Q: What surface of the target does the binder cover?

A: The target is cytidylate kinase from Candidatus Hakubella thermalkaliphila. The 65-residue minibinder lies across a mostly helical patch, where exposed hydrophobic side chains are bordered by acidic and basic ones. All structures and effects described here come from computation, with no experimental measurement.

Q: The target sequence is: MAVVTISRQKGSGGRILAHKLAKKLGYRCVGKDELLELSKKYGLLPKEFEAADERDPGFFVDDVEERYFIAMNKIIWKLAEEGDVVIIGRAGAAILQHFPHSYHIRVIAPVEDRIKRVSEKYNLSYQQATKEVERSDKNRAGYHRRIYKVEIDNPQLYDLVLNTPKLDIERTCDFLADSIKKSHARSQL

The starting binder is: MKRRQRKALRIFKAIVGDSPNVEAKLSKKGNLAVRYNGRWYVFPDDDKATTSFQFVFGILRFLRS

Computed backbone of the complex, before any changes:
Amino acid sequence: MAVVTISRQKGSGGRILAHKLAKKLGYRCVGKDELLELSKKYGLLPKEFEAADERDPGFFVDDVEERYFIAMNKIIWKLAEEGDVVIIGRAGAAILQHFPHSYHIRVIAPVEDRIKRVSEKYNLSYQQATKEVERSDKNRAGYHRRIYKVEIDNPQLYDLVLNTPKLDIERTCDFLADSIKKSHARSQL
Amino acid sequence: MKRRQRKALRIFKAIVGDSPNVEAKLSKKGNLAVRYNGRWYVFPDDDKATTSFQFVFGILRFLRS
């Protein structure tokens, strides 16, 4: 029983990697939609979730943001306790840093590769895609810095950092799934 | 002022919930005190902490390490 966290840059292929890895492990994959639904149990309206999710709260955390961050911490910790889960984003590596049988992966790519992927995926101009990538990077960095006092790009926060443009994602996920299964089996002694 | 520490206590309790191994309160001096696995720890208000959340997550990270 293990928990995997995937931290990713927008346009890096990290969400795709997370879903493929979860499928190969037989684990749940928990991203935005799943977290939104779970957050309702904590009294968050969809619009309140959207207002705070993966955004930089700034220096002053308001009441909605407070409820959001409390809820996300409780949800992520509970998912880890249930196990057999891949959790996408939301500072999972910081929250679960010392959680037993946790595996923290960050997925990155060069900015030009990410802009191209975002442009193609969302049918955006190069300039629009550049703005989206920059906004996402800034928001996710602020999300980590302001609440968890960690830098999202600090490699020591993760067990593995994957730079995707030269990777065969399918074969990489095969390797990761096998490695996680073998590591977990050995630690059961 | 103890407002920051009362906020930190509320956030801490909200995150950890009802756990038999964890108890939290404010000390007489207004510092956050946490009983974790039978041992009490006192966490002074660190002026270098910029928000109540950062303070709480620093405590959680310490206790869970």

How do they meet?

A: The binder's first helix lies against target Glu66, Ile70, Asn73 and Lys74. Its second helix reaches target Phe69, Trp77, His98 and the stretch from Arg145 to Lys149. Each candidate carries mutations in the binder and is compared with the reference, the best design so far.

Q: What does Phe53→Tyr + Arg61→Gln do?

A: In the second helix, Phe53 packs against target Val61, Glu66, Phe69, Ile70 and Ile147, while Arg61 hydrogen-bonds to target Gln97 and the Tyr148 backbone. The candidate comes out ahead in the prediction and becomes the reference. Tyr53 keeps Glu66, Phe69 and Ile147, adding hydrogen bonds to Glu65 and the Glu66 backbone. Gln61 rests on target His98, and binder Ile11 and Ile15 now reach target Phe69. A hydroxyl plausibly suits this acidic edge, but neither mutation can take sole credit.

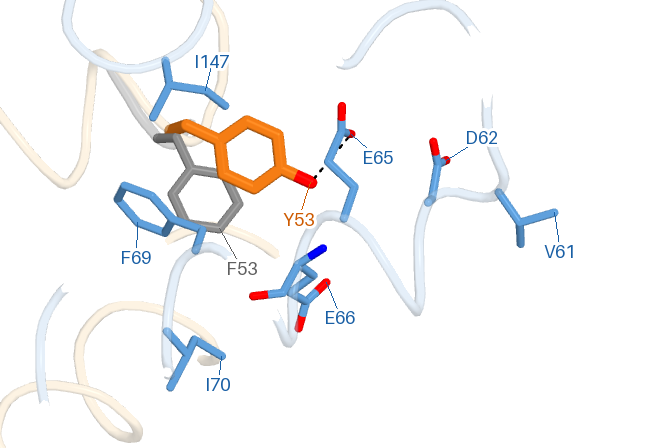
Phe53→Tyr near target Glu65, Glu66, Phe69 and Ile147, with the old side chain gray, the new one orange and target residues blue. Dashes in these pictures mark polar contacts in a single prediction; the discussion ignores those that don't recur across predictions.

Q: What about Arg10→Pro + Arg64→Lys?

A: Arg10, in the first helix, forms a salt bridge with target Glu66, and Arg64, in the second, lies against target Trp77. This pair underperforms badly in silico, and no reliable binding arrangement emerges. Proline removes the charge and tends to disrupt helices, making it the likelier culprit, although the lysine may contribute.

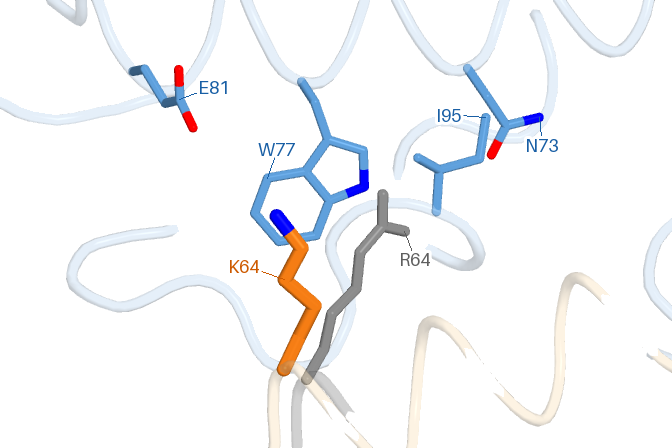
Arg64→Lys with target Asn73, Trp77, Glu81 and Ile95.

Q: And Phe57→His alone?

A: Phe57, in the second helix, contacts target Ala94, Ile95 and Tyr148. The modelled interaction gets stronger, so histidine is carried forward. His57 keeps Ala94 and Tyr148 but lets go of Ile95, and binder Gln54 gains a backbone-to-backbone hydrogen bond with target Ile147. The smaller, more polar ring may let the helix settle closer to that stretch.

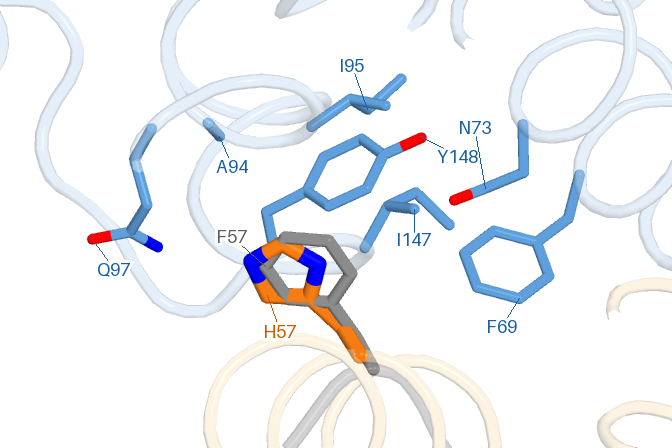
Phe57→His among target Ala94, Ile95, Ile147 and Tyr148.

Q: How does Leu60→Val + Arg64→Leu fare?

A: Leu60 only grazes target Asn73, while Arg64, a helical turn later, covers Trp77. The mutations are expected to reduce affinity. Leu64 still meets Trp77, but Val60 has no lasting partner, and binder Val56 loses target Phe69. Arginine can lay its positive charge over an aromatic ring, which leucine cannot, though valine's poorer fit to helices could also matter.

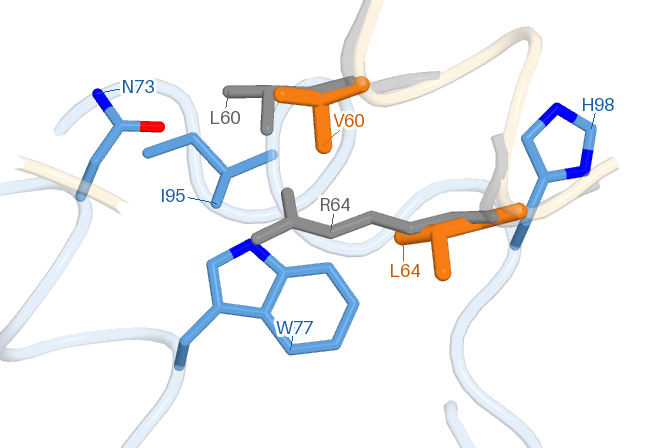
Leu60→Val + Arg64→Leu near target Asn73 and Trp77.

Q: What happens with Arg64→Gly?

A: This removes the side chain lying on target Trp77, and the candidate comes out behind in the prediction. Gly64 merely brushes Trp77, His98, Phe99 and Pro100. A new hydrogen bond from binder Gln61 to the target Ile95 backbone does not compensate. Lost cover of the tryptophan and a floppier helix end are both plausible causes.

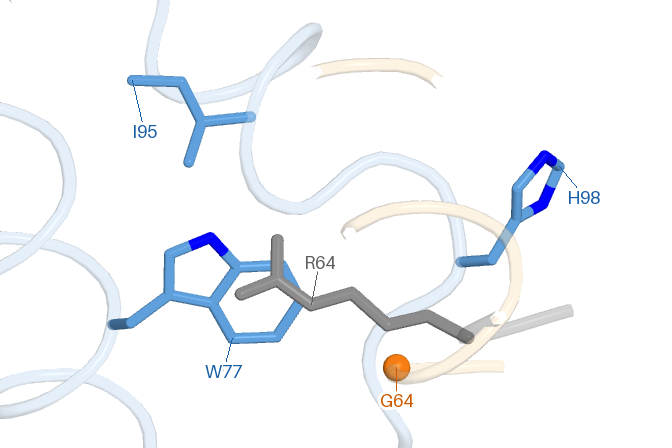
Arg64→Gly with target Trp77, Ile95 and His98.

Q: What is the effect of Lys7→Glu?

A: Lys7, in the first helix, makes only glancing contact with target Glu66 in the reference. The modelled interaction gets much weaker. Glu7 finds no stable partner, and across the interface binder Thr51 and Gln54 lose their backbone-directed hydrogen bonds to target Arg146 and Ile147, respectively. Repulsion from target Asp62 and Glu66 probably shifts the binder, since charge can matter without close contact.

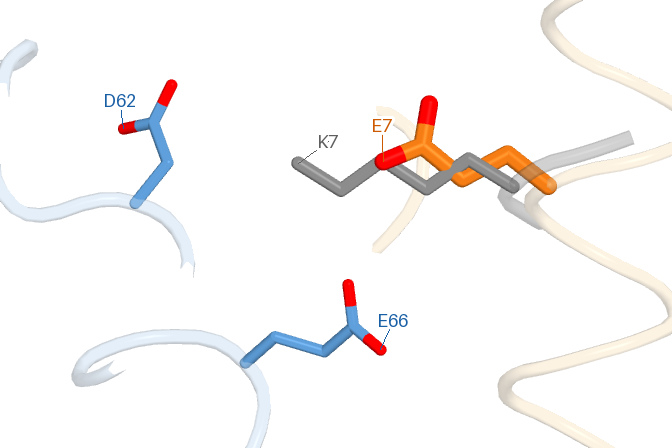
Lys7→Glu beside target Asp62 and Glu66.

Q: How about Val22→Ile + Arg64→Leu?

A: Val22 sits in a strand without a regular target contact, and Arg64 is again on Trp77. The candidate underperforms in silico. Ile22 stays clear of the target, while Leu64 retains Trp77. As leucine here accompanies a loss with different partner mutations, hydrophobic contact alone seems an inadequate substitute for arginine.

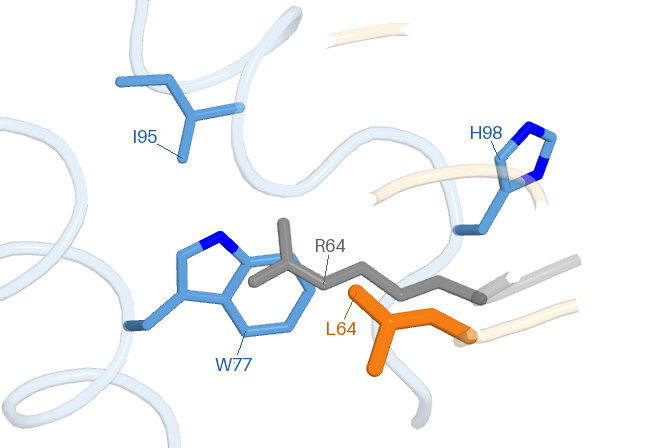
Arg64→Leu with target Trp77, Ile95 and His98.

Q: What does Tyr53→Val change?

A: Tyr53 packs against target Glu65, Glu66, Phe69 and Ile147 and hydrogen-bonds to both glutamates. The prediction comes out about level, so tyrosine stays. Val53 loses those bonds but keeps touching Glu65, Phe69 and Ile147. Binder Lys7 gains a salt bridge to target Asp62 and Ile11 reaches target Ile70, while contacts to target Arg146 are lost. These shifts may offset each other, and hydrophobic packing looks more essential here than the hydroxyl.

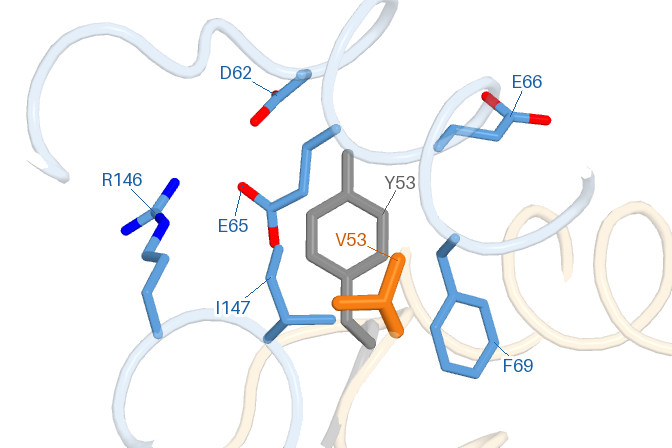
Tyr53→Val among target Glu65, Glu66, Phe69 and Ile147.

Q: And Ala14→Gly + Ala49→Tyr?

A: Ala14, in the first helix, touches target Ile70 and hydrogen-bonds through its backbone to Lys74. Ala49, in a loop, has no consistent partner. The pair is expected to enhance affinity, and both mutations enter the reference. Gly14 only skims Ile70 and Lys74, whereas Tyr49 and its binder neighbor Lys48 now pack against target Lys149. A ring lying along that lysine plausibly extends the interface, though the mutations' separate effects are unknown.

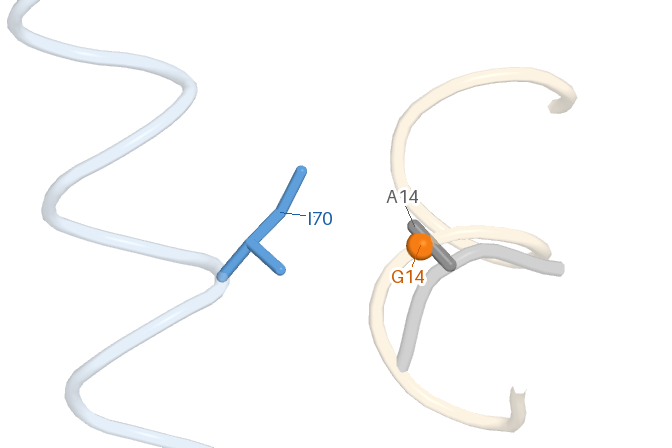
Ala14→Gly beside target Ile70.

Q: What comes of Ser19→Arg + Asn21→Ala?

A: Both are loop residues with no sustained target contact. Predicted affinity is essentially unchanged, and the reference stands. Arg19 forms a salt bridge with target Glu81, binder Asp18 forms one with target Lys74, and Ala21 remains unengaged. Exposed ion pairs compete with water, which may explain why they add so little.

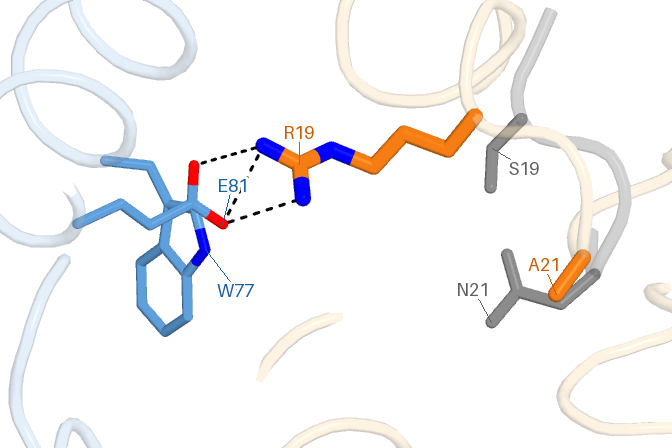
Ser19→Arg + Asn21→Ala with target Trp77 and Glu81.

Q: What about Val22→Ile + Lys48→Asp?

A: Val22 is away from the target, while Lys48 leans on target Lys149. The candidate performs about the same in silico and is not kept. Ile22 again lacks a partner, and Asp48 trades packing for a backbone hydrogen bond to Lys149. This loop position appears to tolerate either charge.

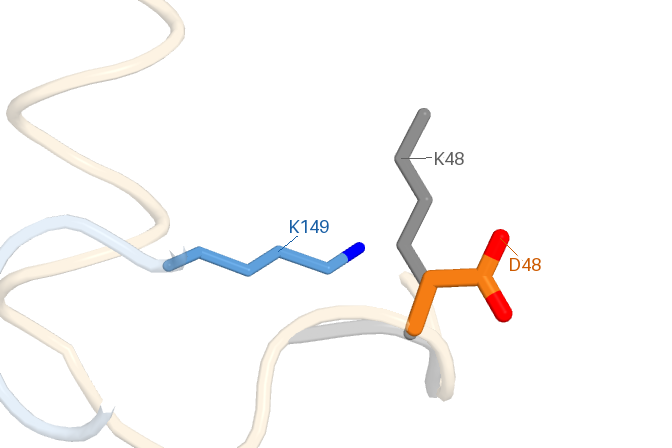
Lys48→Asp beside target Lys149.

Q: How does Tyr49→Ile + Gln61→Arg compare?

A: Tyr49 rests on target Lys149 and Gln61 on target His98. The candidate comes out far behind in the prediction. Ile49 loses its hold, and Arg61 only brushes Ala94, Gln97 and His98. Binder Lys48 also leaves target Lys149, and Thr51 leaves target Arg146. The loop seems to peel away without its ring, but the arginine may share the blame.

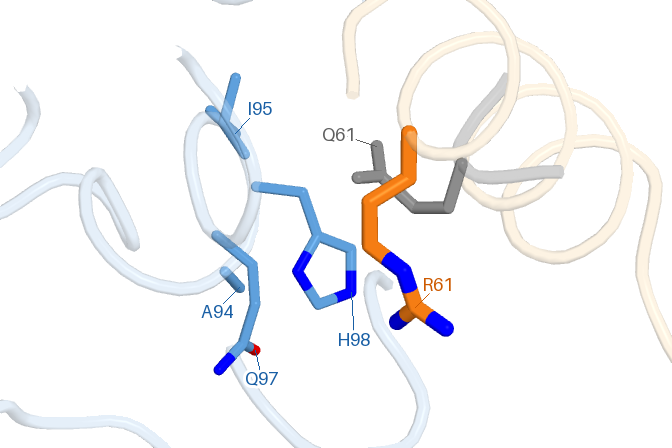
Gln61→Arg near target Ala94, Gln97 and His98.

Q: What does Lys7→Tyr + His57→Leu do?

A: Lys7 hovers near target Asp62 and Glu66, and His57 packs against target Ala94 and Tyr148. The pair is expected to reduce affinity sharply. Tyr7 hydrogen-bonds to Glu66, and Leu57 touches Ile95 and Tyr148. Binder Leu60 and Gln61 gain target Trp77, but Lys48 and Tyr49 lose target Lys149, and Ile11 loses target Glu66. The binder appears to tilt at the loop's expense, and either the missing charge or the missing histidine could be responsible.

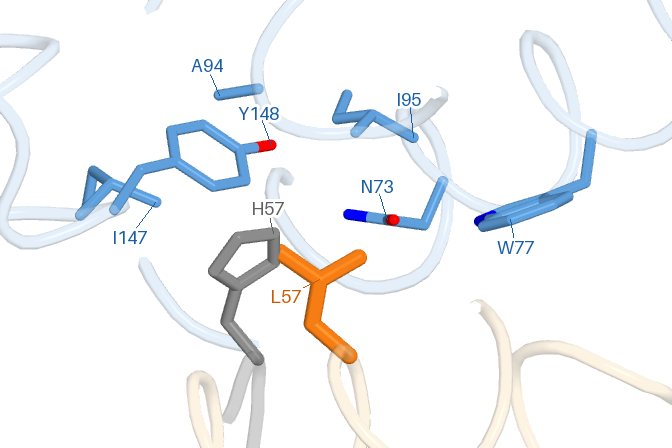
His57→Leu among target Ala94, Ile95 and Tyr148.

Q: And Ile15→Thr + Thr51→Asp?

A: Ile15, in the first helix, packs against target Phe69, Ile70 and Asn73. Thr51, in the loop, lies against target Arg146 and hydrogen-bonds to its backbone. The modelled interaction weakens greatly. Thr15 and Asp51 barely reach those partners. Threonine is probably too small and polar for the hydrophobic patch, and aspartate cannot donate a hydrogen bond as a hydroxyl does, so both may contribute.

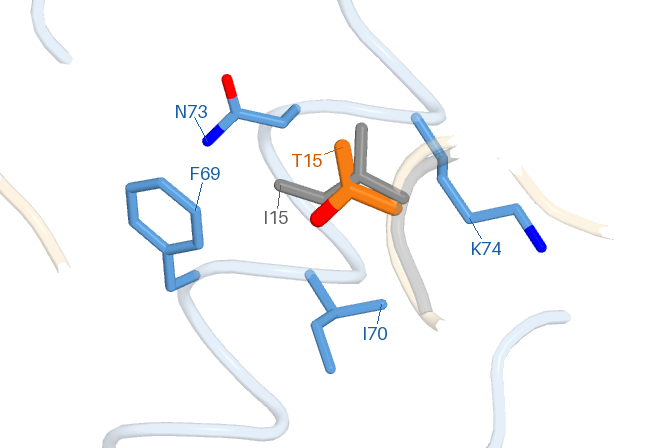
Ile15→Thr with target Phe69, Ile70, Asn73 and Lys74.

Q: What happens with Ile15→His + Leu60→Phe?

A: Ile15 sits on that same patch, and Leu60 is just within reach of target Asn73. The candidate underperforms severely in silico, with no trustworthy placement on the target. Bulkier rings might crowd the interface, and histidine is polar for this spot, but there are no dependable contacts to confirm either idea.

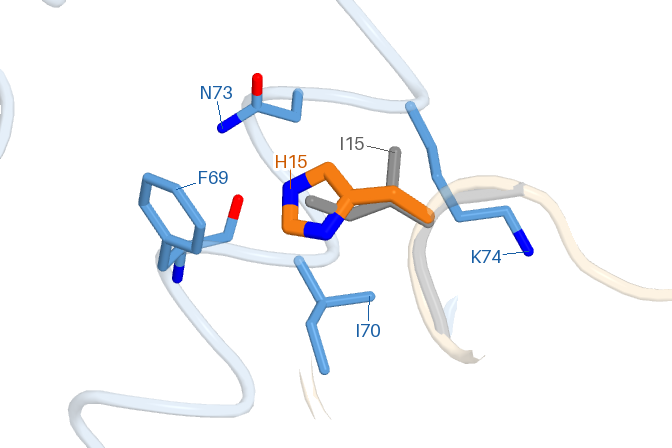
Ile15→His laid onto the reference's pose, with target Phe69, Ile70, Asn73 and Lys74.

Q: How does Gln54→Arg fare?

A: Gln54, in the second helix, hydrogen-bonds to the backbones of target Arg145, Arg146 and Ile147 and packs against Arg146 and Lys149. The candidate falls far behind in the prediction. Arg54 keeps the bonds to Arg145 and Arg146 and the contact with Lys149, but loses the rest. Binder Lys48 and Tyr49 leave target Lys149, and Thr51 loses its hydrogen bond. A longer, positive side chain in this basic stretch likely pushes the loop away.

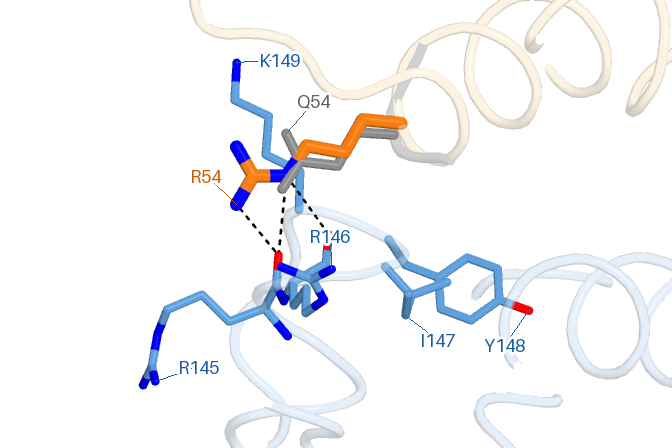
Gln54→Arg against target Arg145 through Lys149.

Q: What about Gln61→Arg + Arg64→Pro?

A: Gln61 contacts target His98, and Arg64 covers target Trp77. The modelled interaction becomes much weaker. Arg61 still meets His98, but Pro64 holds nothing, and binder Ser65 loses His98. Proline probably distorts the helix end as well as uncovering the tryptophan, although its effect cannot be separated from the arginine's.

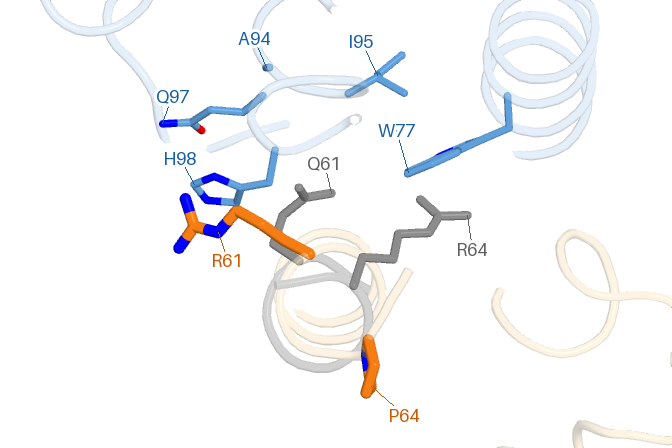
Gln61→Arg + Arg64→Pro near target Trp77 and His98.

Q: Which design is best overall?

A: It carries Ala14→Gly + Ala49→Tyr + Phe53→Tyr + Phe57→His + Arg61→Gln. It comes out far ahead of the start in the prediction, with a confidently modelled interface.

Its sequence is: MKRRQRKALRIFKGIVGDSPNVEAKLSKKGNLAVRYNGRWYVFPDDDKYTTSYQFVHGILQFLRS

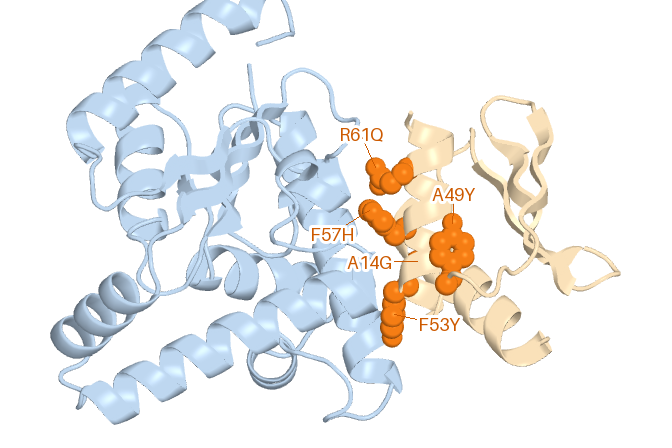
The final complex, with the target pale blue, the binder pale orange and side chains that differ from the start as orange spheres.

Q: So what does this target want from a binder?

A: The predictions favor hydrophobic side chains at binder positions 11, 15 and 53 around target Phe69, with tyrosine or valine serving at 53. They favor positive Lys7 and Arg10 facing the target's acidic edge, and Arg64 over target Trp77. Along the target's basic stretch, the preferred arrangement has neutral hydrogen-bonding residues, Thr51 and Gln54, flanked by Tyr49 on target Lys149 and compact His57 on target Tyr148. Gln61 meets target His98. The evidence is most direct for positions 7, 53, 54, 57 and 64, where mutations appear alone.

The predictions disfavor a negative charge at 7, arginine at 54 and glycine or leucine at 64. Paired mutations also argue against helical prolines, polar residues at 15 and arginine at 61. Extra salt bridges at the rim bring no clear modelled gain, and new contacts seem a poor trade when they cost the binder its hold on target Arg146 through Lys149.